User: The target is a bacterial cupin domain-containing protein: MKKIILALGLLTTFVSTGVYAQQSGVKRTDLQRHPLEAVGYETIQARIDLAPGTAVGMHSHPGEEVIYVLEGIFEYQLEGEKPVVLKAGEVLFIPAGKNHSAKNIGTGKASELATYIVRKDKPLLVYKK

The starting nanobody is: EVQLVESGGGVVQPGGSLRLSCAASGFTISDNSLYWYRQAAGIERELIASINSEGFPSYVDSVKGRFTISRDNSENTMYLQMNSLRAEDTGLYYCAAYRFEEGGPFGNLYWGQGTLVTVSS

Here is the predicted structure of the unmutated complex.
Amino acid sequence: MKKIILALGLLTTFVSTGVYAQQSGVKRTDLQRHPLEAVGYETIQARIDLAPGTAVGMHSHPGEEVIYVLEGIFEYQLEGEKPVVLKAGEVLFIPAGKNHSAKNIGTGKASELATYIVRKDKPLLVYKK
Amino acid sequence: EVQLVESGGGVVQPGGSLRLSCAASGFTISDNSLYWYRQAAGIERELIASINSEGFPSYVDSVKGRFTISRDNSENTMYLQMNSLRAEDTGLYYCAAYRFEEGGPFGNLYWGQGTLVTVSS
Repeated sequence: MKKIILALGLLTTFVSTGVYAQQSGVKRTDLQRHPLEAVGYETIQARIDLAPGTAVGMHSHPGEEVIYVLEGIFEYQLEGEKPVVLKAGEVLFIPAGKNHSAKNIGTGKASELATYIVRKDKPLLVYKK
Repeated sequence: EVQLVESGGGVVQPGGSLRLSCAASGFTISDNSLYWYRQAAGIERELIASINSEGFPSYVDSVKGRFTISRDNSENTMYLQMNSLRAEDTGLYYCAAYRFEEGGPFGNLYWGQGTLVTVSS
């Protein structure tokens, strides 16, 4: 004799993704996003904040990235190239699809303004495994 | 336990040389970016040299031409050769490494305890 038990599954609450971003010490603030006249492309601006001693590993974008350092000291590494150390007011151009990393090598917060010129139909961040 | 241990600090006359070592344990350095920082009394710790996992070095202007960073992955050790030392090079010298979680997109900087370099006549 089979009893039909309506199991109201106890809904396990998923851990907030915002907590994981805070623990990593990397914060992305989206500023603006606009389609471009070039079909299938968009521009995105974001502020990226890195706590002391934190980094974003090697990754790429489906288009170009233009960086303006707002605060602190970054080390940027483009794959196969010398690391570059940039301070507030300094800039970097990252070619489309070029793997790169960003590290906070100062003792305080580091912040950059990132401007992307990228394909709308592709993920903005593609991490290298 | 992950550790970075500096050695080779000491007292040296101006114009002299020292070679610092940073021995890593609990991980292998081959995939890591490695760094030397220094801290003079009353001043914030400052980056002076870096070397990435591909062996490309970088230096701040104040040490270019005098200091050479290198790595020996087979000995799990990083070095800083310091030549033409000056009084302003006096301070605590720290090694550091960025480490990334396996399969993860984020990394953290790990520090050694520091080794003292004193440049005095």

Where do they meet?

Expert: The nanobody sits on target strands and loops around G53 to G57, E75 to V85, and K103 to T107, using its CDRs and some framework residues. Every structure and binding effect here is computed, not measured. Numbering runs sequentially along each chain, without an antibody scheme, and mutations are always in the binder.

User: What does S33G+L109V do?

Expert: S33 in CDR1 grazes target K103, while L109 in CDR3 rests on target G53 and shares a backbone hydrogen bond with it. The pair is predicted to diminish binding sharply, so the start remains the incumbent, the best design so far. No reliable pose emerges, and the two effects cannot be separated.

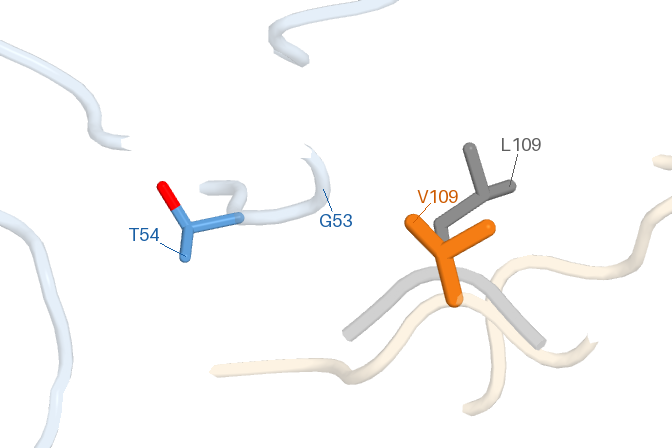
L109V overlaid on the earlier pose, with the old side chain gray, the new one orange, and target G53 and T54 blue. The close-ups each come from a single predicted structure, whose polar contacts are dashed; some don't hold up in repeat predictions, and the text doesn't count them.

User: And S33D+Y98F?

Expert: Besides S33, this changes Y98 in CDR3, which lies against target G53, T54, A55 and K103 and hydrogen-bonds to the backbone of T54 and N104. The candidate is predicted to bind far worse. Its placement is uncertain. Phenylalanine lacks tyrosine's hydrogen-bonding hydroxyl, a plausible cost, but the new charge at 33 may also matter.

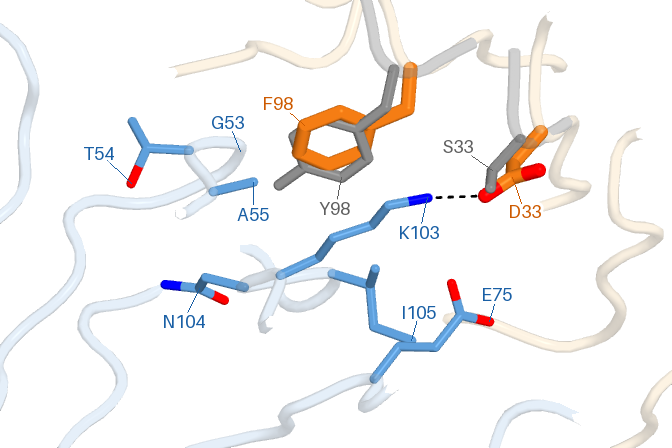
Y98F and S33D with target G53 to A55, E75 and K103 to I105.

User: What about F56W+S58Y?

Expert: Both sit in CDR2. F56 contacts target G80, E81 and K82, and S58 only brushes target P83 and V85. Together the mutations are predicted to boost binding greatly, and this becomes the incumbent. W56 covers target E81 to P83, Y58 leans on target V85, and binder Y98 adds packing against target N104. The larger rings probably bury more of the nonpolar proline and valine, though neither mutation can be credited alone.

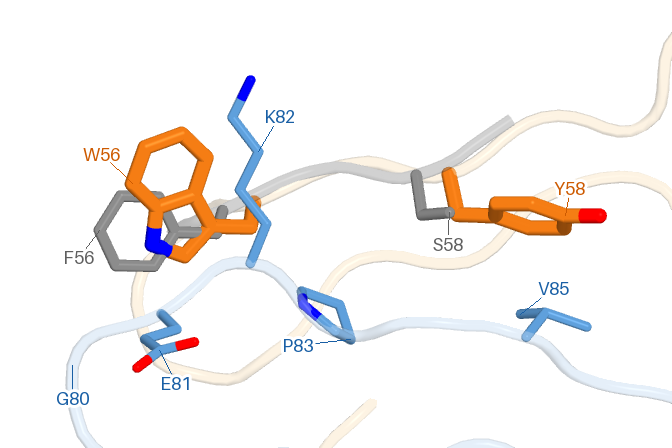
F56W and S58Y beside target G80 to P83 and V85.

User: How does F100I fare on that background?

Expert: F100 in CDR3 spans target A55, V56, G57 and K103. The candidate underperforms in silico and is set aside. Isoleucine just reaches target G57, suggesting that a short, branched hydrophobe cannot cover the surface a flat ring does.

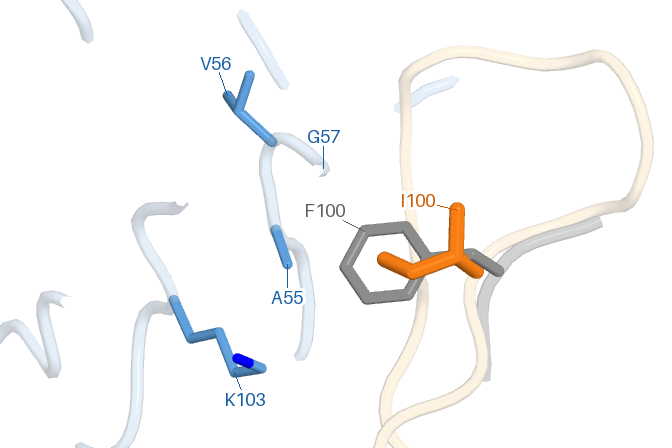
F100I with target A55, V56, G57 and K103.

User: What happens with Y98R+L109V?

Expert: Y98 bridges the target's G53 to A55 and K103 to N104 segments, and L109 meets target G53. Replacing both is computed to be highly unfavorable. There is no dependable pose to explain why, though flexible, charged arginine may be a poor substitute for a ring beside target K103.

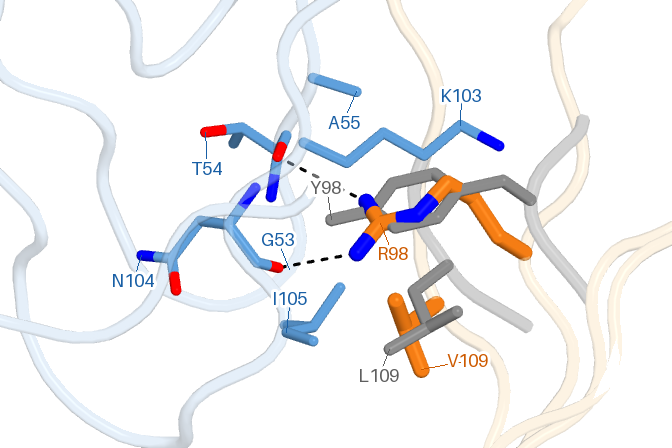
Y98R and L109V near target G53 to A55 and K103 to I105.

User: And S33R+Y58W?

Expert: In the incumbent, S33 lightly touches target E75 and K103, and Y58 lies on target V85. The combination is predicted to destabilize the complex severely. The nanobody cannot be placed with confidence, so crowding by either larger side chain is only a guess.

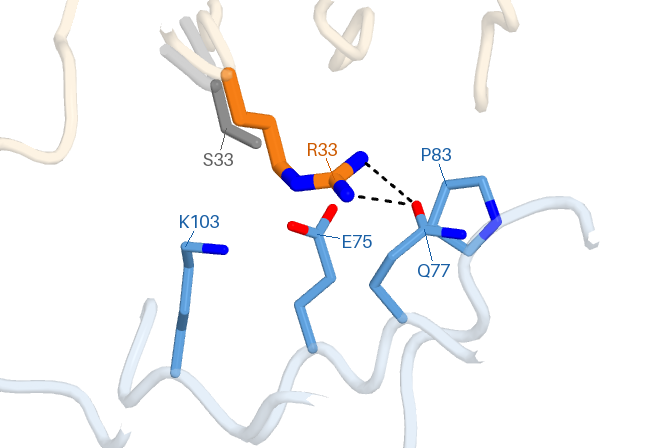
S33R among target E75, Q77, P83 and K103.

User: What does N52E+F100Y give?

Expert: N52 in CDR2 hydrogen-bonds to target Q77, and F100 covers target A55 to G57 and K103. This candidate is predicted to bind much worse. E52 keeps the bond and packs against target Q77 and P83, but Y100 retains only target A55 and G57, and binder Y98 loses its packing on target N104. The added hydroxyl may unsettle CDR3, or the new acid may be costly to bury.

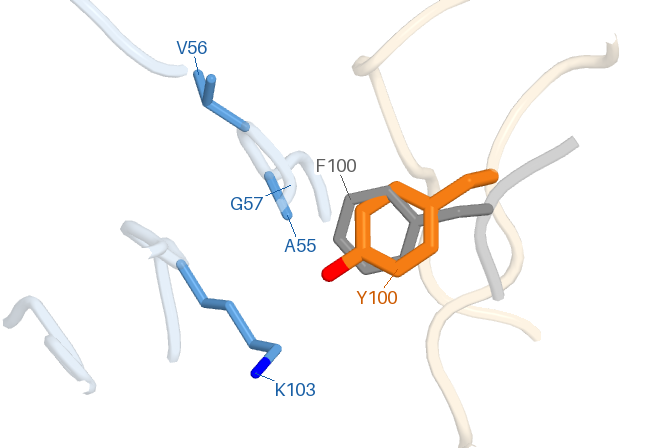
F100Y alongside target A55 to G57 and K103.

User: What about Y98L by itself?

Expert: Y98 both packs between two target segments and hydrogen-bonds to their backbones, at T54 and N104. This single mutation is predicted to diminish binding drastically. No trustworthy pose results, but here the loss belongs to position 98 alone. Leucine has neither ring nor hydroxyl, so hydrophobicity is apparently not enough.

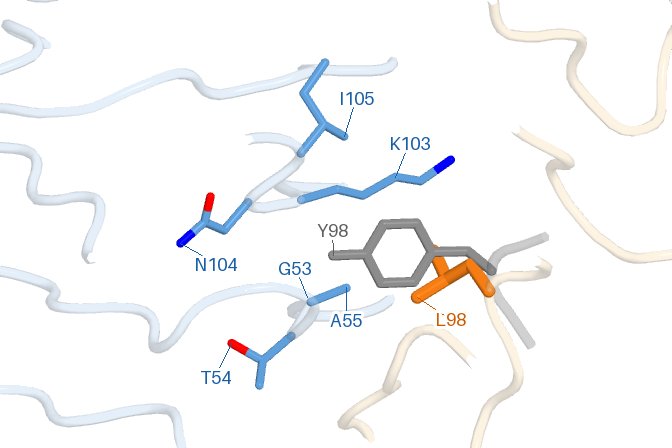
Y98L with target G53 to A55 and K103 to I105.

User: And Y98L+N108S?

Expert: This adds a change at N108 in CDR3, which skims target S24, G53 and T54. The candidate underperforms the incumbent by a wide margin in silico. L98 touches only target A55 and K103, without the tyrosine's hydrogen bonds, and S108 stays peripheral. Binder Y35 also loses packing on target E75, as does binder F100 on target K103, which suggests that the disturbance spreads to neighbors.

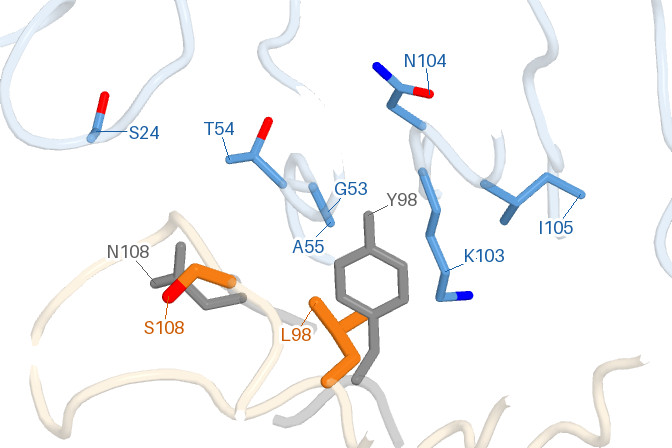
Y98L and N108S with target S24, G53 to A55 and K103 to I105.

User: How does S33V+W56L do?

Expert: S33 sits at the fringe of target E75 and K103, while W56 lies over target E81 to P83. The pair is computed to be strongly unfavorable. Its binding geometry is unresolved. Leucine may cover less of the target loop, and branched valine may fit poorly at 33.

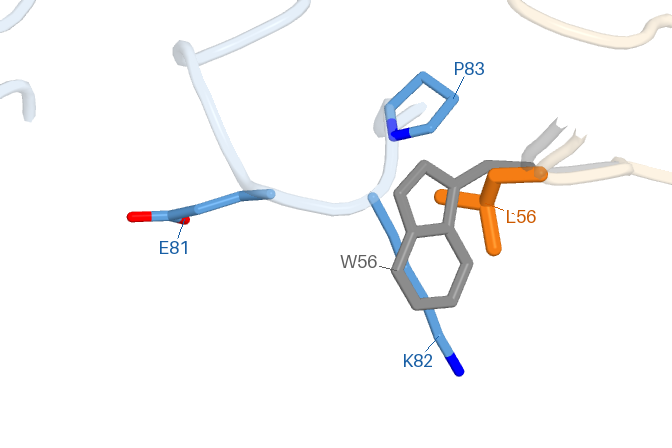
W56L superimposed on the earlier pose, by target E81, K82 and P83.

User: What of Y35D+W56Y?

Expert: Y35 in CDR1 hydrogen-bonds to target E75 and packs against it and I105, and W56 covers target E81 to P83. These mutations are predicted to destabilize the complex greatly. No convincing pose is available. Aspartate would remove a ring and put negative charge near target E75, a likely penalty, though the smaller ring at 56 may contribute.

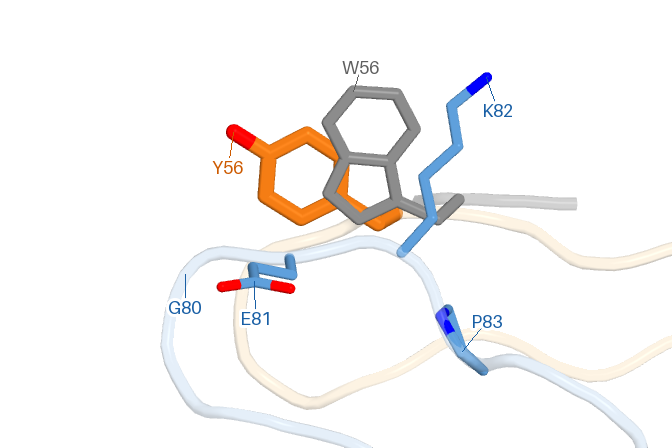
W56Y next to target G80 to P83.

User: And E54R+P105T?

Expert: E54 in CDR2 hardly reaches target G80. P105 in CDR3 rests against target Y127 and forms a backbone hydrogen bond with target G57. The candidate is predicted to bind worse, so the incumbent stands. The new residues keep those contacts, and binder W56 even gains target G80, so the contacts do not explain the decline.

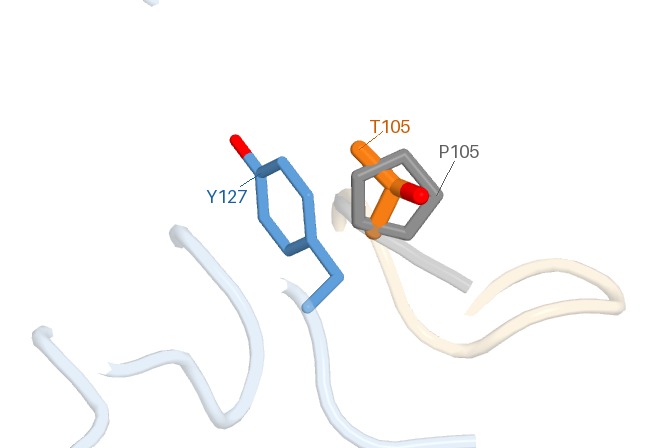
P105T beside target Y127.

User: What does N108L do?

Expert: N108 has only glancing contact with target S24, G53 and T54. The leucine candidate outperforms the incumbent in silico and replaces it. L108 still only grazes target G53 and T54, so no new contact accounts for the gain. An effect on the shape of CDR3 is possible.

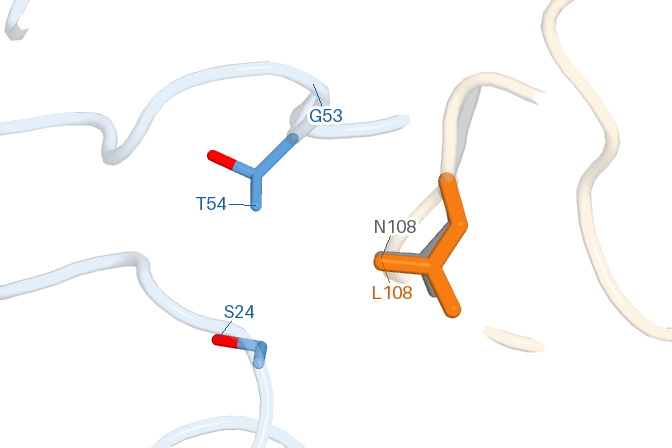
N108L near target S24, G53 and T54.

User: How about P57T+P105R?

Expert: P57 in CDR2 brushes target K82. In this incumbent, P105 contacts target Y20 and Y127 and bonds to the backbone of target G57. The pair is predicted to stabilize the complex and is carried forward. T57 stays marginal, R105 keeps target G57 and Y127 but not Y20, and binder F106 loses contact with target V56. Nothing there explains the improvement, and either mutation could be responsible.

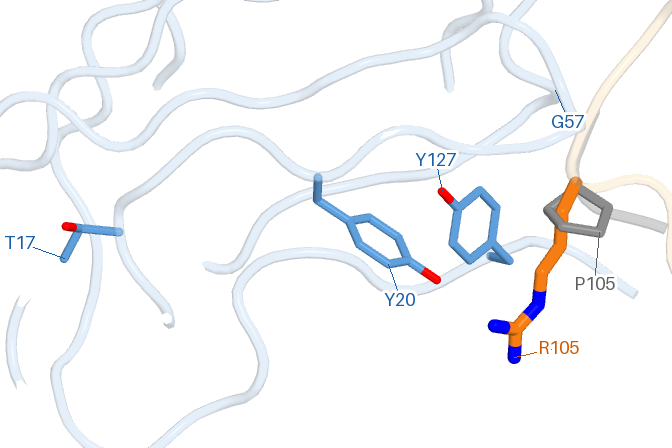
P105R with target T17, Y20, G57 and Y127.

User: And W56L+Y98L?

Expert: W56 now lies on target K82 and P83, and Y98 still packs between the target segments bearing T54 and N104, bonding to both. This candidate is predicted to bind far worse and is dropped. L56 shifts to target E81 and K82, L98 keeps only target A55 and K103, and binder F100 loses target K103. A hydrogen bond gained between binder S50 and target E75 evidently does not compensate. Given its effect alone, Y98L could account for much of the loss.

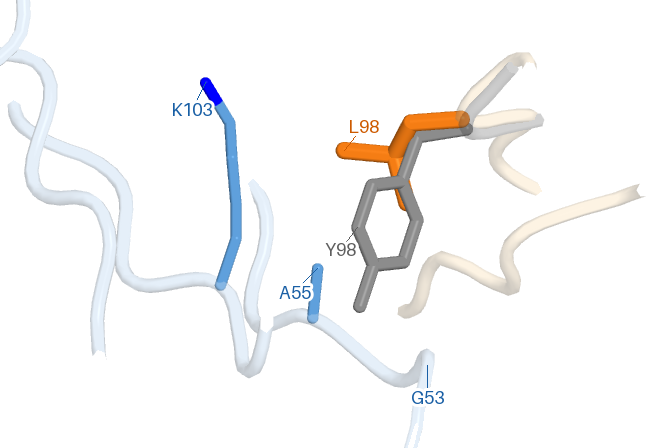
Y98L with the old binder overlaid on the new pose, showing target G53, A55 and K103.

User: Which design ranks highest overall?

Expert: The one carrying F56W+P57T+S58Y+P105R+N108L, which is predicted to bind far better than the start and has a confidently modelled interface. Its sequence is: EVQLVESGGGVVQPGGSLRLSCAASGFTISDNSLYWYRQAAGIERELIASINSEGWTYYVDSVKGRFTISRDNSENTMYLQMNSLRAEDTGLYYCAAYRFEEGGRFGLLYWGQGTLVTVSS

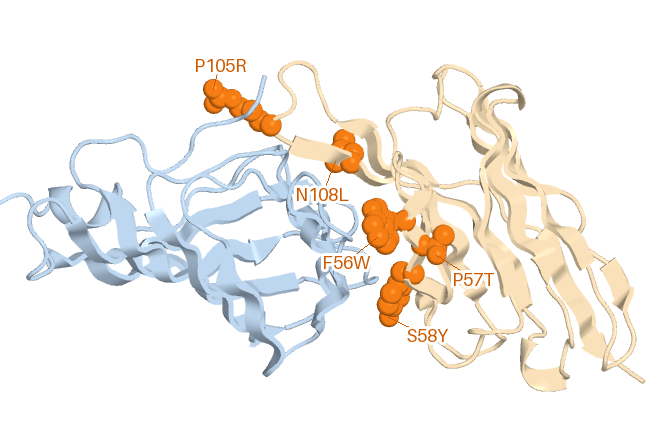
The whole complex, with the target pale blue, the binder pale orange, and side chains that differ from the start as orange spheres.

User: What does this target want from a binder?

Expert: The predictions favor aromatic side chains spread across the site, supported by hydrogen bonds to the target backbone. The clearest cases are binder Y98, bridging target T54 and N104, and binder F100, over target A55, G57 and K103. In CDR2 they favor W56 and Y58 together, covering target K82, P83 and V85.

The modelled interface also pairs binder Y35 with target E75, binder N52 with target Q77, binder Y35, Y37 and L47 with target I105, and binder F106 with target S24 and V26. Binder R105, G107 and L109 make backbone bonds to target G57, A55 and G53, respectively. None of these is tested alone. At the margins, the predictions prefer binder L108 and the T57 and R105 pair, for unclear reasons.

They disfavor trading the ring at 98 for leucine or the ring at 100 for isoleucine. Replacing binder S33, shortening L109, or putting an acid at 35 or 52 also looks risky, although those mutations appear only alongside others.